The target is a cupin domain protein from Legionella israelensis.

Target sequence: MRILNYFEVLKEKEQFPQGKTNINILKLFEQLPEAAFACGYLSPAGKQRKHWHKTGMDIFIIKEGEGILHTADVDKMSETASNFENHSVKAGDIYYIGTYQVHALENSSDIPLIWLNIAPISHGQSDIFFI

Starting minibinder: GEEMKEFLEELAEDMLELMEEFMEDSPDLVDNEEEREKFLKKMKKKFPFAKVYMRVEEFEDDDDDDEGVLLQIYLEIPFSQ

Predicted structure:
């Protein structure tokens, strides 16, 4: 799992004109036949249900707050989850979720956790699997 | 393409504006169904090319005095004809 923080990337960007920030966001949009943009608000003590997708990818941008990103791997043959991990997230973090990857945000802090999410429309409909 | 890139950049600016409005209004939106309806109507006018909807989920925590809330607003945009 790779998590970037754009405040830290901006500090380095003047020394790395090649754009270590992920310029592929625009290329990702070009490959999506349709997209859902979502803004999420998760109150203190809030948790998303753990889920995964078979196609496409999710982009998450944390705007405010801090919390825990839960991840796991899903075996393509058995469709069972393993290798559960917890990652700290905070304002400015950007990350991607690929196929067969469990993910869910949890707000373990006393302030709201707020984010932007970009994904294919199907990820909220037919291509979503809960564990 | 160059036209697709320009569209995505304008869309990204609109999404950042949506996020700022959502953040500013979210304390009211969490607790007030009428404010959620007003916000949703405003967003549907702003993004007529999209399907716009909200989801609200409530959670119990261990002491029953606090409820966790997940509030989301979605804009679904078909890029293909």
């Amino acid at each position: 799992m790779r998590i970037l923080n754009y405040f830290e990337v901006l500090k380095e960007k003047e020394q790395f004109p090649q754009g270590k920030t992920n310029i592929n966001i625009l290329k990702l949009f070009e490959q999506l036949p349709e997209a859902a943009f979502a803004c999420g608000y998760l109150s203190p003590a809030g948790k998303q249900r753990k889920h995964w997708h078979k196609t496409g990818m999710d982009i998450f941008i944390i705007k405010e707050g801090e919390g825990i990103l839960h991840t796991a791997d899903v075996d393509k043959m058995s469709e069972t989850a393993s290798n559960f991990e917890n990652h700290s997230v905070k304002a400015g973090d950007i990350y991607y979720i690929g196929t067969y990857q469990v993910h869910a945000l949890e707000n373990s802090s006393d302030i709201p956790l707020i984010w932007l999410n970009i994904a294919p429309i199907s990820h909220g409909q037919s291509d979503i699997f809960f564990i | 393409g160059e036209e697709m890139k320009e569209f995505l950049e304008e869309l990204a600016e609109d999404m950042l504006e949506l996020m700022e409005e959502f953040m500013e209004d979210s304390p009211d939106l969490v607790d007030n169904e009428e404010e959620r309806e007003k916000f949703l109507k405003k967003m549907k006018k702003k993004f007529p090319f999209a399907k716009v909807y909200m989801r609200v989920e409530e959670f119990e925590d261990d002491d029953d005095d606090d409820e966790g809330v997940l509030l989301q607003i979605y804009l679904e945009i078909p890029f293909s004809q």

All structures and binding effects here are model predictions, and none has been measured in an experiment.

## Mutant 1: F22Y/F59L/E76L

The starting design is the first reference. Its F22, on the first helix, rests against target C39, G40 and Y41. On the binder's strands, F59 touches target G46 and K47, and E76 touches target I121.

The model says F22Y/F59L/E76L weakens the interface. It cannot place the mutant with confidence, so the new contacts are unknown. A hydroxyl buried at position 22 could be costly, but so could either of the other replacements.

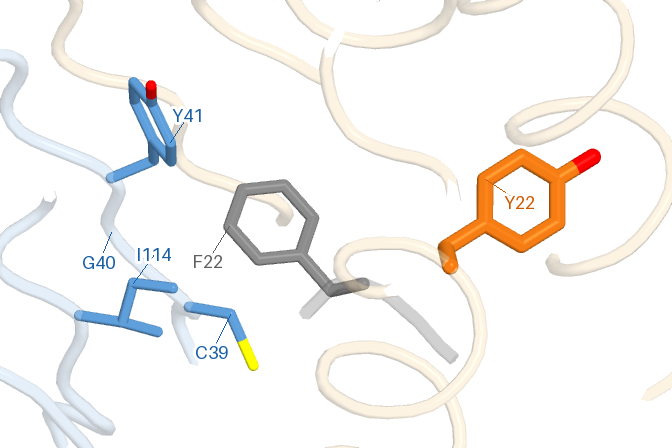
F22Y laid onto the reference pose near target C39, G40, Y41 and I114, with the old side chain gray, the new one orange and target residues blue. In every panel, a dashed line is a polar contact in that particular model; only those that persist from model to model count as bonds in the text.

## Mutant 2: L70R/S80R

Binder L70, on the second strand, lies against target L42 and W115. Binder S80, in the tail, makes a backbone hydrogen bond with target P33.

The takeaway for L70R/S80R is that predicted binding deteriorates sharply. No reliable pose emerges. A long, positive arginine may fit poorly beside target L42 and W115, with K47 and R49 nearby, though S80R could also contribute.

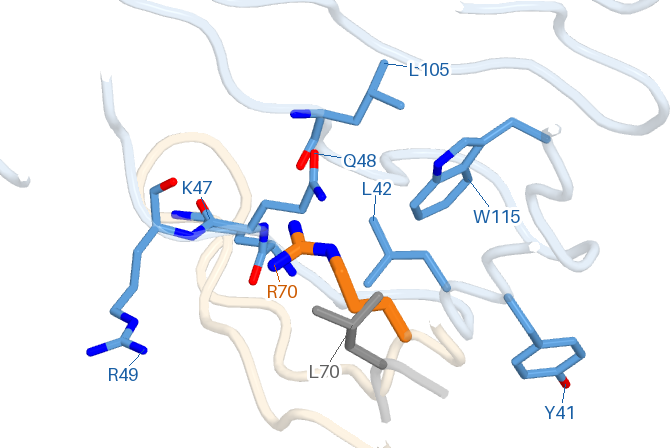
L70R laid onto the reference pose among target Y41, L42, K47, Q48, R49, L105 and W115.

## Mutant 3: E9V/K44R

Binder E9, on the first helix, only grazes target L26. Binder K44, on the second helix, has no lasting contact with the target.

In the E9V/K44R mutant, the modelled interaction is strengthened, and this becomes the reference. V9 settles against target L26, R44 still makes no steady contact, and binder E20 gains a salt bridge to target K63. Valine plausibly suits a leucine neighbor better than a carboxylate does, although the two replacements are not tested separately.

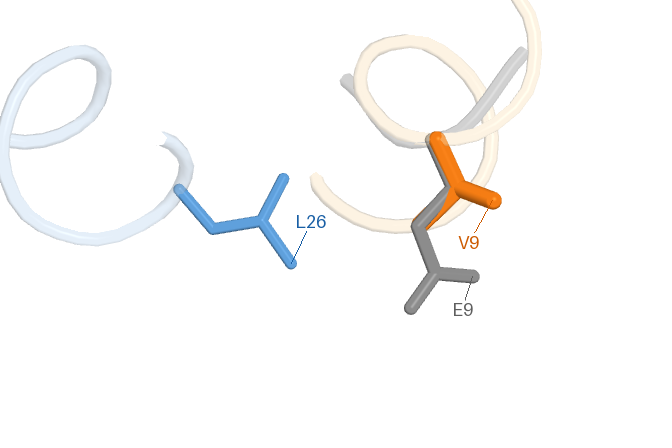
E9V beside target L26.

## Mutant 4: V69F/L75I/F79H

On the binder's second strand, V69 hydrogen bonds through its backbone to target S43, and L75 to target F37. In the tail, binder F79 covers target P33, E34 and A35 and has a backbone bond to P33.

This mutant's predicted affinity stays about level with the reference, which is retained. F69 and I75 keep their backbone bonds, and F69 adds packing against target Y41 and S43. H79 trades the old contacts for a hydrogen bond to the backbone of target F29. The pose shifts, and the first helix exchanges contacts with target L26, F29 and F37 for others with target L4, V9 and I94. Gains and losses may cancel.

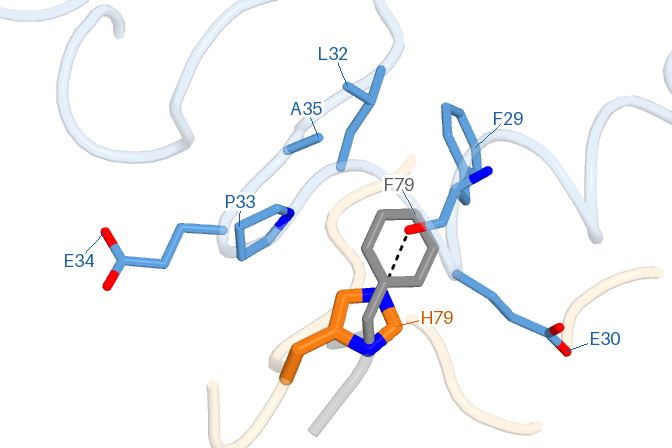
F79H with target F29, E30, L32, P33, E34 and A35.

## Mutant 5: L71P/I73L/L75K

Binder L71, I73 and L75 pair through their backbones with target Y41, C39 and F37, respectively. L71 and I73 also touch their partners with their side chains.

The model says L71P/I73L/L75K greatly weakens the interface, and it finds no dependable pose. Proline lacks an amide hydrogen and fits poorly within a paired strand, so L71P is a natural suspect. K75 may also bring a charge too close to target F37.

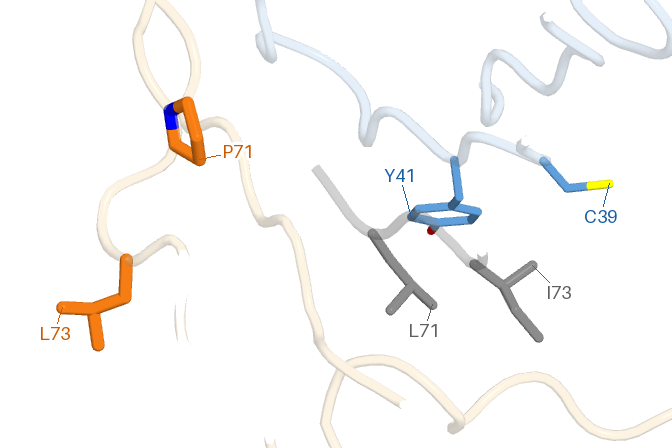
I73L and L71P laid onto the reference pose beside target C39 and Y41.

## Mutant 6: M19Y/F79L

Binder M19 reaches from the first helix to target C39, K63 and L116. Binder F79 lies over target P33, E34 and A35.

For M19Y/F79L, the takeaway is that predicted binding deteriorates, so neither replacement is kept. Y19 adds target I114 to its neighbors, while L79 touches target F29 and E34 and loses the backbone bond to P33. The pose moves: binder F22 leaves target G40, and binder M23 leaves K63 and E64, although new contacts form at target A36 and L116. A rigid ring may displace the helix where flexible methionine fits.

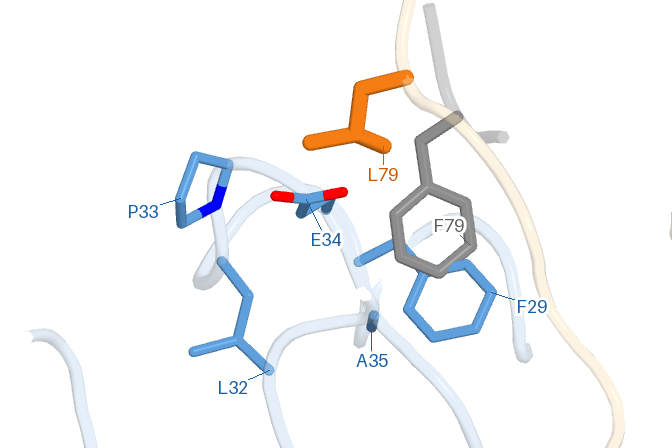
F79L with target F29, L32, P33, E34 and A35.

## Mutant 7: K5R/F22K/L70I

Binder K5, early in the first helix, touches target E30. Binder F22 covers target C39, G40 and Y41, and binder L70 meets target L42 and W115.

In this mutant, the computed interaction is weakened, and the pose is too uncertain to read. F22K is the most drastic replacement, putting a charge where a ring covered an uncharged patch. Both mutants that replace F22 lose ground, which suggests a preference for phenylalanine without isolating it.

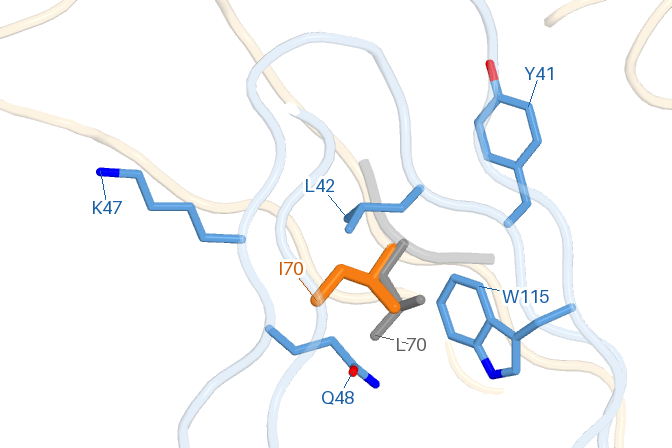
L70I with target Y41, L42, K47, Q48 and W115.

## Mutant 8: M15L/S26M

Both positions lie on the binder's first helix, where M15 touches target F37 and S26 touches target Y41.

The M15L/S26M mutant's affinity is expected to stay about level, and the reference stands. L15 and M26 keep the same aromatic partners, so both sites seem to accept an aliphatic side chain. Elsewhere, binder V9 loses target L26 and binder E20 loses its salt bridge, with no evident net cost.

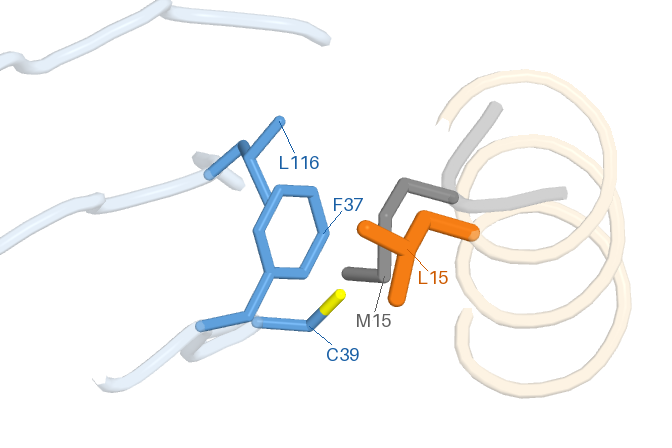
M15L with target F37, C39 and L116.

## Mutant 9: E20D/F79L

Binder E20, on the first helix, forms the salt bridge to target K63. Binder F79 contacts target P33, E34 and A35.

The model says E20D/F79L leaves the interface about as strong as before, and the reference is unchanged. The shorter D20 still reaches target K63. L79 touches target F29, E34 and A35 and this time keeps the backbone bond to P33, while binder L8 loses target F29. Since leucine is tolerated at 79 here, M19Y becomes the likelier cause of the decline in mutant 6.

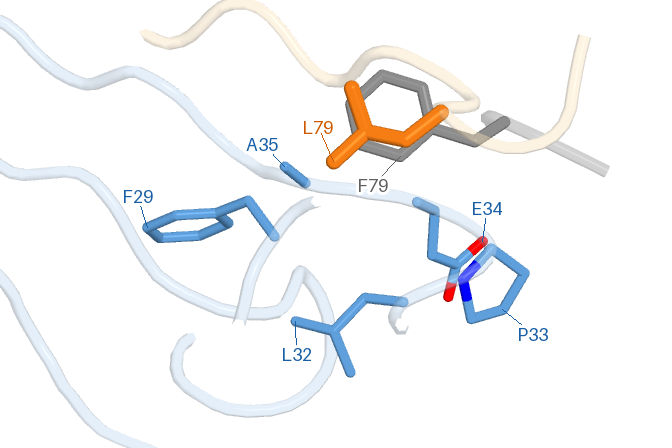
F79L among target F29, L32, P33, E34 and A35.

## Mutant 10: A12L/L70Q/I73V

Binder A12, on the first helix, makes no steady target contact. Binder L70 sits against target L42 and W115, and binder I73 both touches and backbone-pairs with target C39.

The takeaway for A12L/L70Q/I73V is that predicted binding improves, making this the new reference. L12 reaches target F29. Q70 gives up target W115 but keeps L42 and hydrogen bonds to Q48, while V73 retains only the backbone pairing. Binder L16, E20 and F22 also gain packing against target Y6, K63 and I114, respectively. Leucine may fill space that alanine left empty, and neutral glutamine may suit a partly polar site, but the credit cannot be divided.

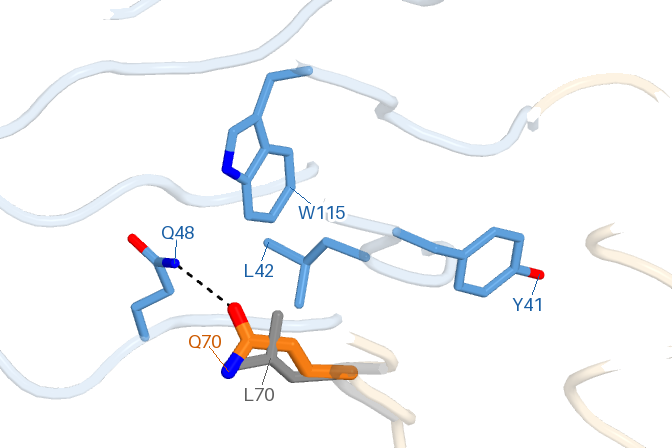
L70Q with target Y41, L42, Q48 and W115.

## Mutant 11: S26V/I77V

Binder S26 touches target Y41. Binder I77, on the second strand, backbone-pairs with target A35 and leans on target F37.

In the S26V/I77V mutant, the predicted interaction is strengthened, and both replacements carry forward. The valines keep the same partners, and binder L16 loses target Y6, so the contacts do not explain the gain. Compact nonpolar side chains may simply fit these aromatic surfaces well.

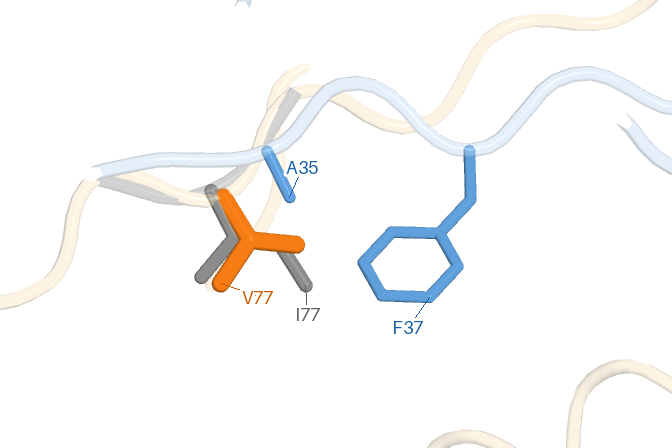
I77V beside target A35 and F37.

## Mutant 12: L12Y/L71K

Binder L12 rests on target F29. Binder L71 lies against target Y41 and pairs with its backbone.

This mutant's predicted affinity sinks far below the reference, and no trustworthy pose is found. Tyrosine may be too bulky at 12, and lysine at 71 may disturb the nonpolar packing around target Y41. Either could account for the loss.

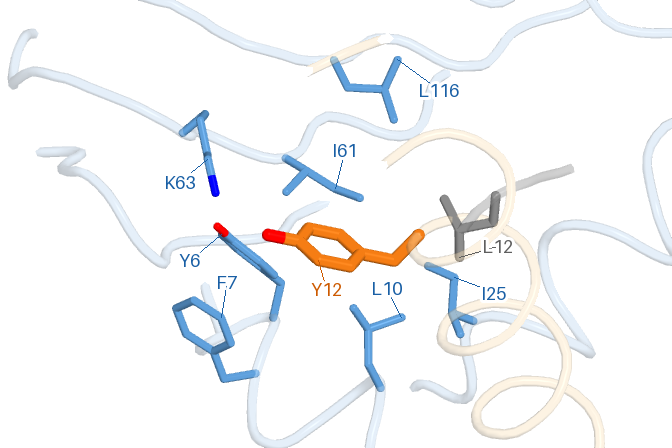
L12Y laid onto the reference pose among target Y6, F7, L10, I25, I61, K63 and L116.

## Mutant 13: Q72P/S80N

Binder Q72, in the middle of the second strand, only brushes target C39, G40 and W115. In this reference, binder S80 is just within reach of target P33.

The model says Q72P/S80N severely weakens the interface, so it is set aside. Neither new residue holds a target contact, and the pose shifts. Binder L8 loses target F29, M19 loses target C39, and E20 loses its salt bridge. Proline probably distorts the pairing strand, even from a position with little direct contact, though an effect of S80N cannot be excluded.

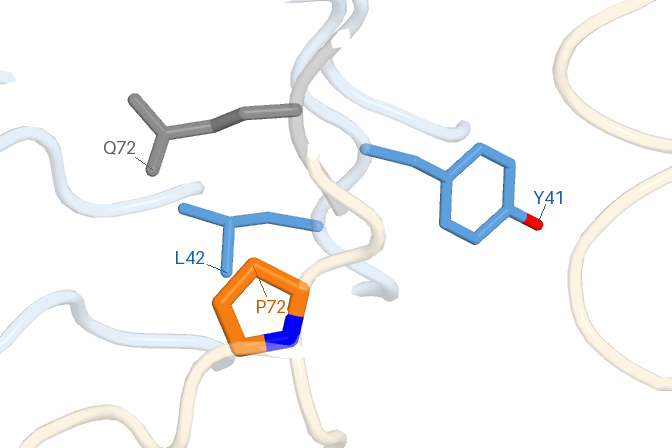
Q72P near target Y41 and L42, with the old binder laid onto the new pose.

## Mutant 14: M15F/E67G/F79V

Binder M15 touches target F37 and L116, and binder F79 touches target P33, E34 and A35. Binder E67, in a loop, has no regular target partner.

Here the takeaway is that predicted binding deteriorates, and the reference stays. F15 adds contacts with target A38 and C39, V79 loses A35, and G67 remains without a partner. The ring at 15 may crowd the interface, valine may be too short at 79, or glycine may loosen the loop.

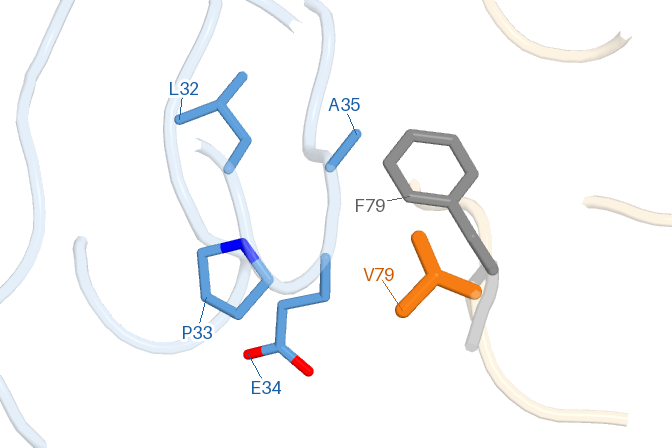
F79V with target L32, P33, E34 and A35.

## Mutant 15: M23T

Binder M23, on the first helix, extends across target K63, E64 and I114.

In the M23T mutant, the modelled interaction is strengthened, and it becomes the reference. T23 touches only target I114, and binder L8 gains contact with target E30. This replacement stands alone, so the gain is its own. A short side chain may keep the useful nonpolar contact without pressing against the charged K63 and E64.

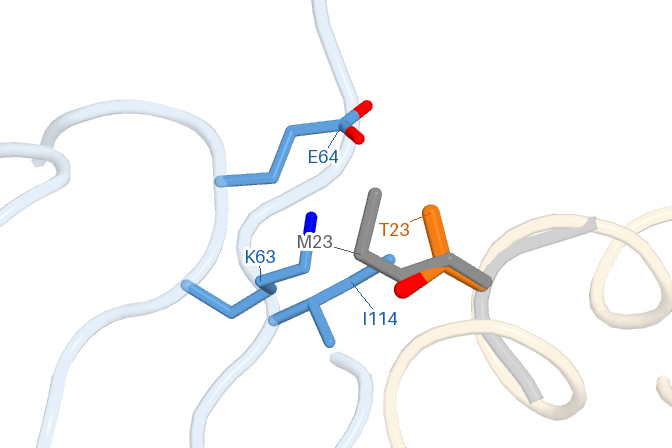
M23T with target K63, E64 and I114.

## Mutant 16: L75M

Binder L75 pairs with target F37 through its backbone.

The L75M mutant's predicted affinity falls below the reference, so leucine stays. M75 keeps the pairing and adds side-chain contact with target F37, which leaves the decline unexplained by contacts. The branched leucine, like the isoleucine in mutant 4, may support the strand better than flexible methionine.

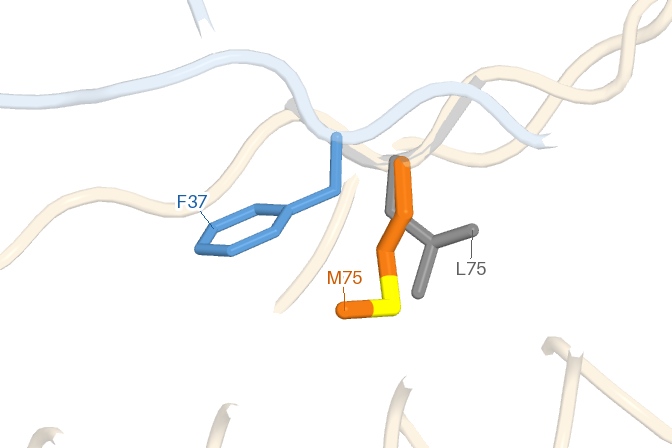
L75M beside target F37.

## What the target wants

The best design is mutant 15, which carries E9V/A12L/M23T/S26V/K44R/L70Q/I73V/I77V. Its predicted binding is far better than that of the starting design, and its interface is modelled with confidence.

Final sequence: GEEMKEFLVELLEDMLELMEEFTEDVPDLVDNEEEREKFLKKMRKKFPFAKVYMRVEEFEDDDDDDEGVQLQVYLEVPFSQ

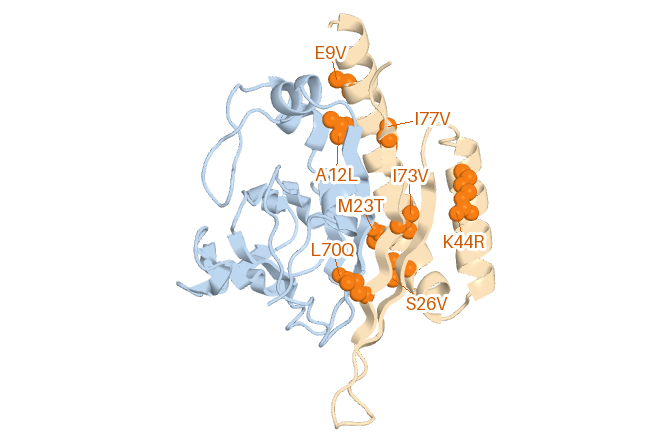
The final complex, with the target pale blue, the binder pale orange and the side chains that differ from the start shown as orange spheres.

The predictions favor an unbroken binder strand whose positions 69, 71, 73, 75 and 77 pair with target S43, Y41, C39, F37 and A35. Branched nonpolar residues suit it: leucine at 71 and 75, and valine at 69, 73 and 77. Alongside, binder Q70 offers a neutral hydrogen-bonding partner to target Q48. In the tail, binder F79 covers the target stretch from L32 to F37, and leucine also appears tolerable there.

They also favor a largely nonpolar face on the binder's first helix. Binder L8 meets target F29 and E30, L12 now meets target L10, and L11 and M15 meet target F37. Binder M19 and F22 cover the area around target C39, while V26 and V30 meet target Y41. At the edge, binder position 20 suits an acidic residue facing target K63, and position 23 does better with threonine than methionine against target I114.

The predictions argue against proline in the pairing strand, positive charge at binder positions 22, 70, 71 and 75, and aromatic rings at 12, 15 and 19, though these warnings all come from combined replacements. The single replacements, M23T and L75M, show that a side chain with more contacts need not give better predicted binding.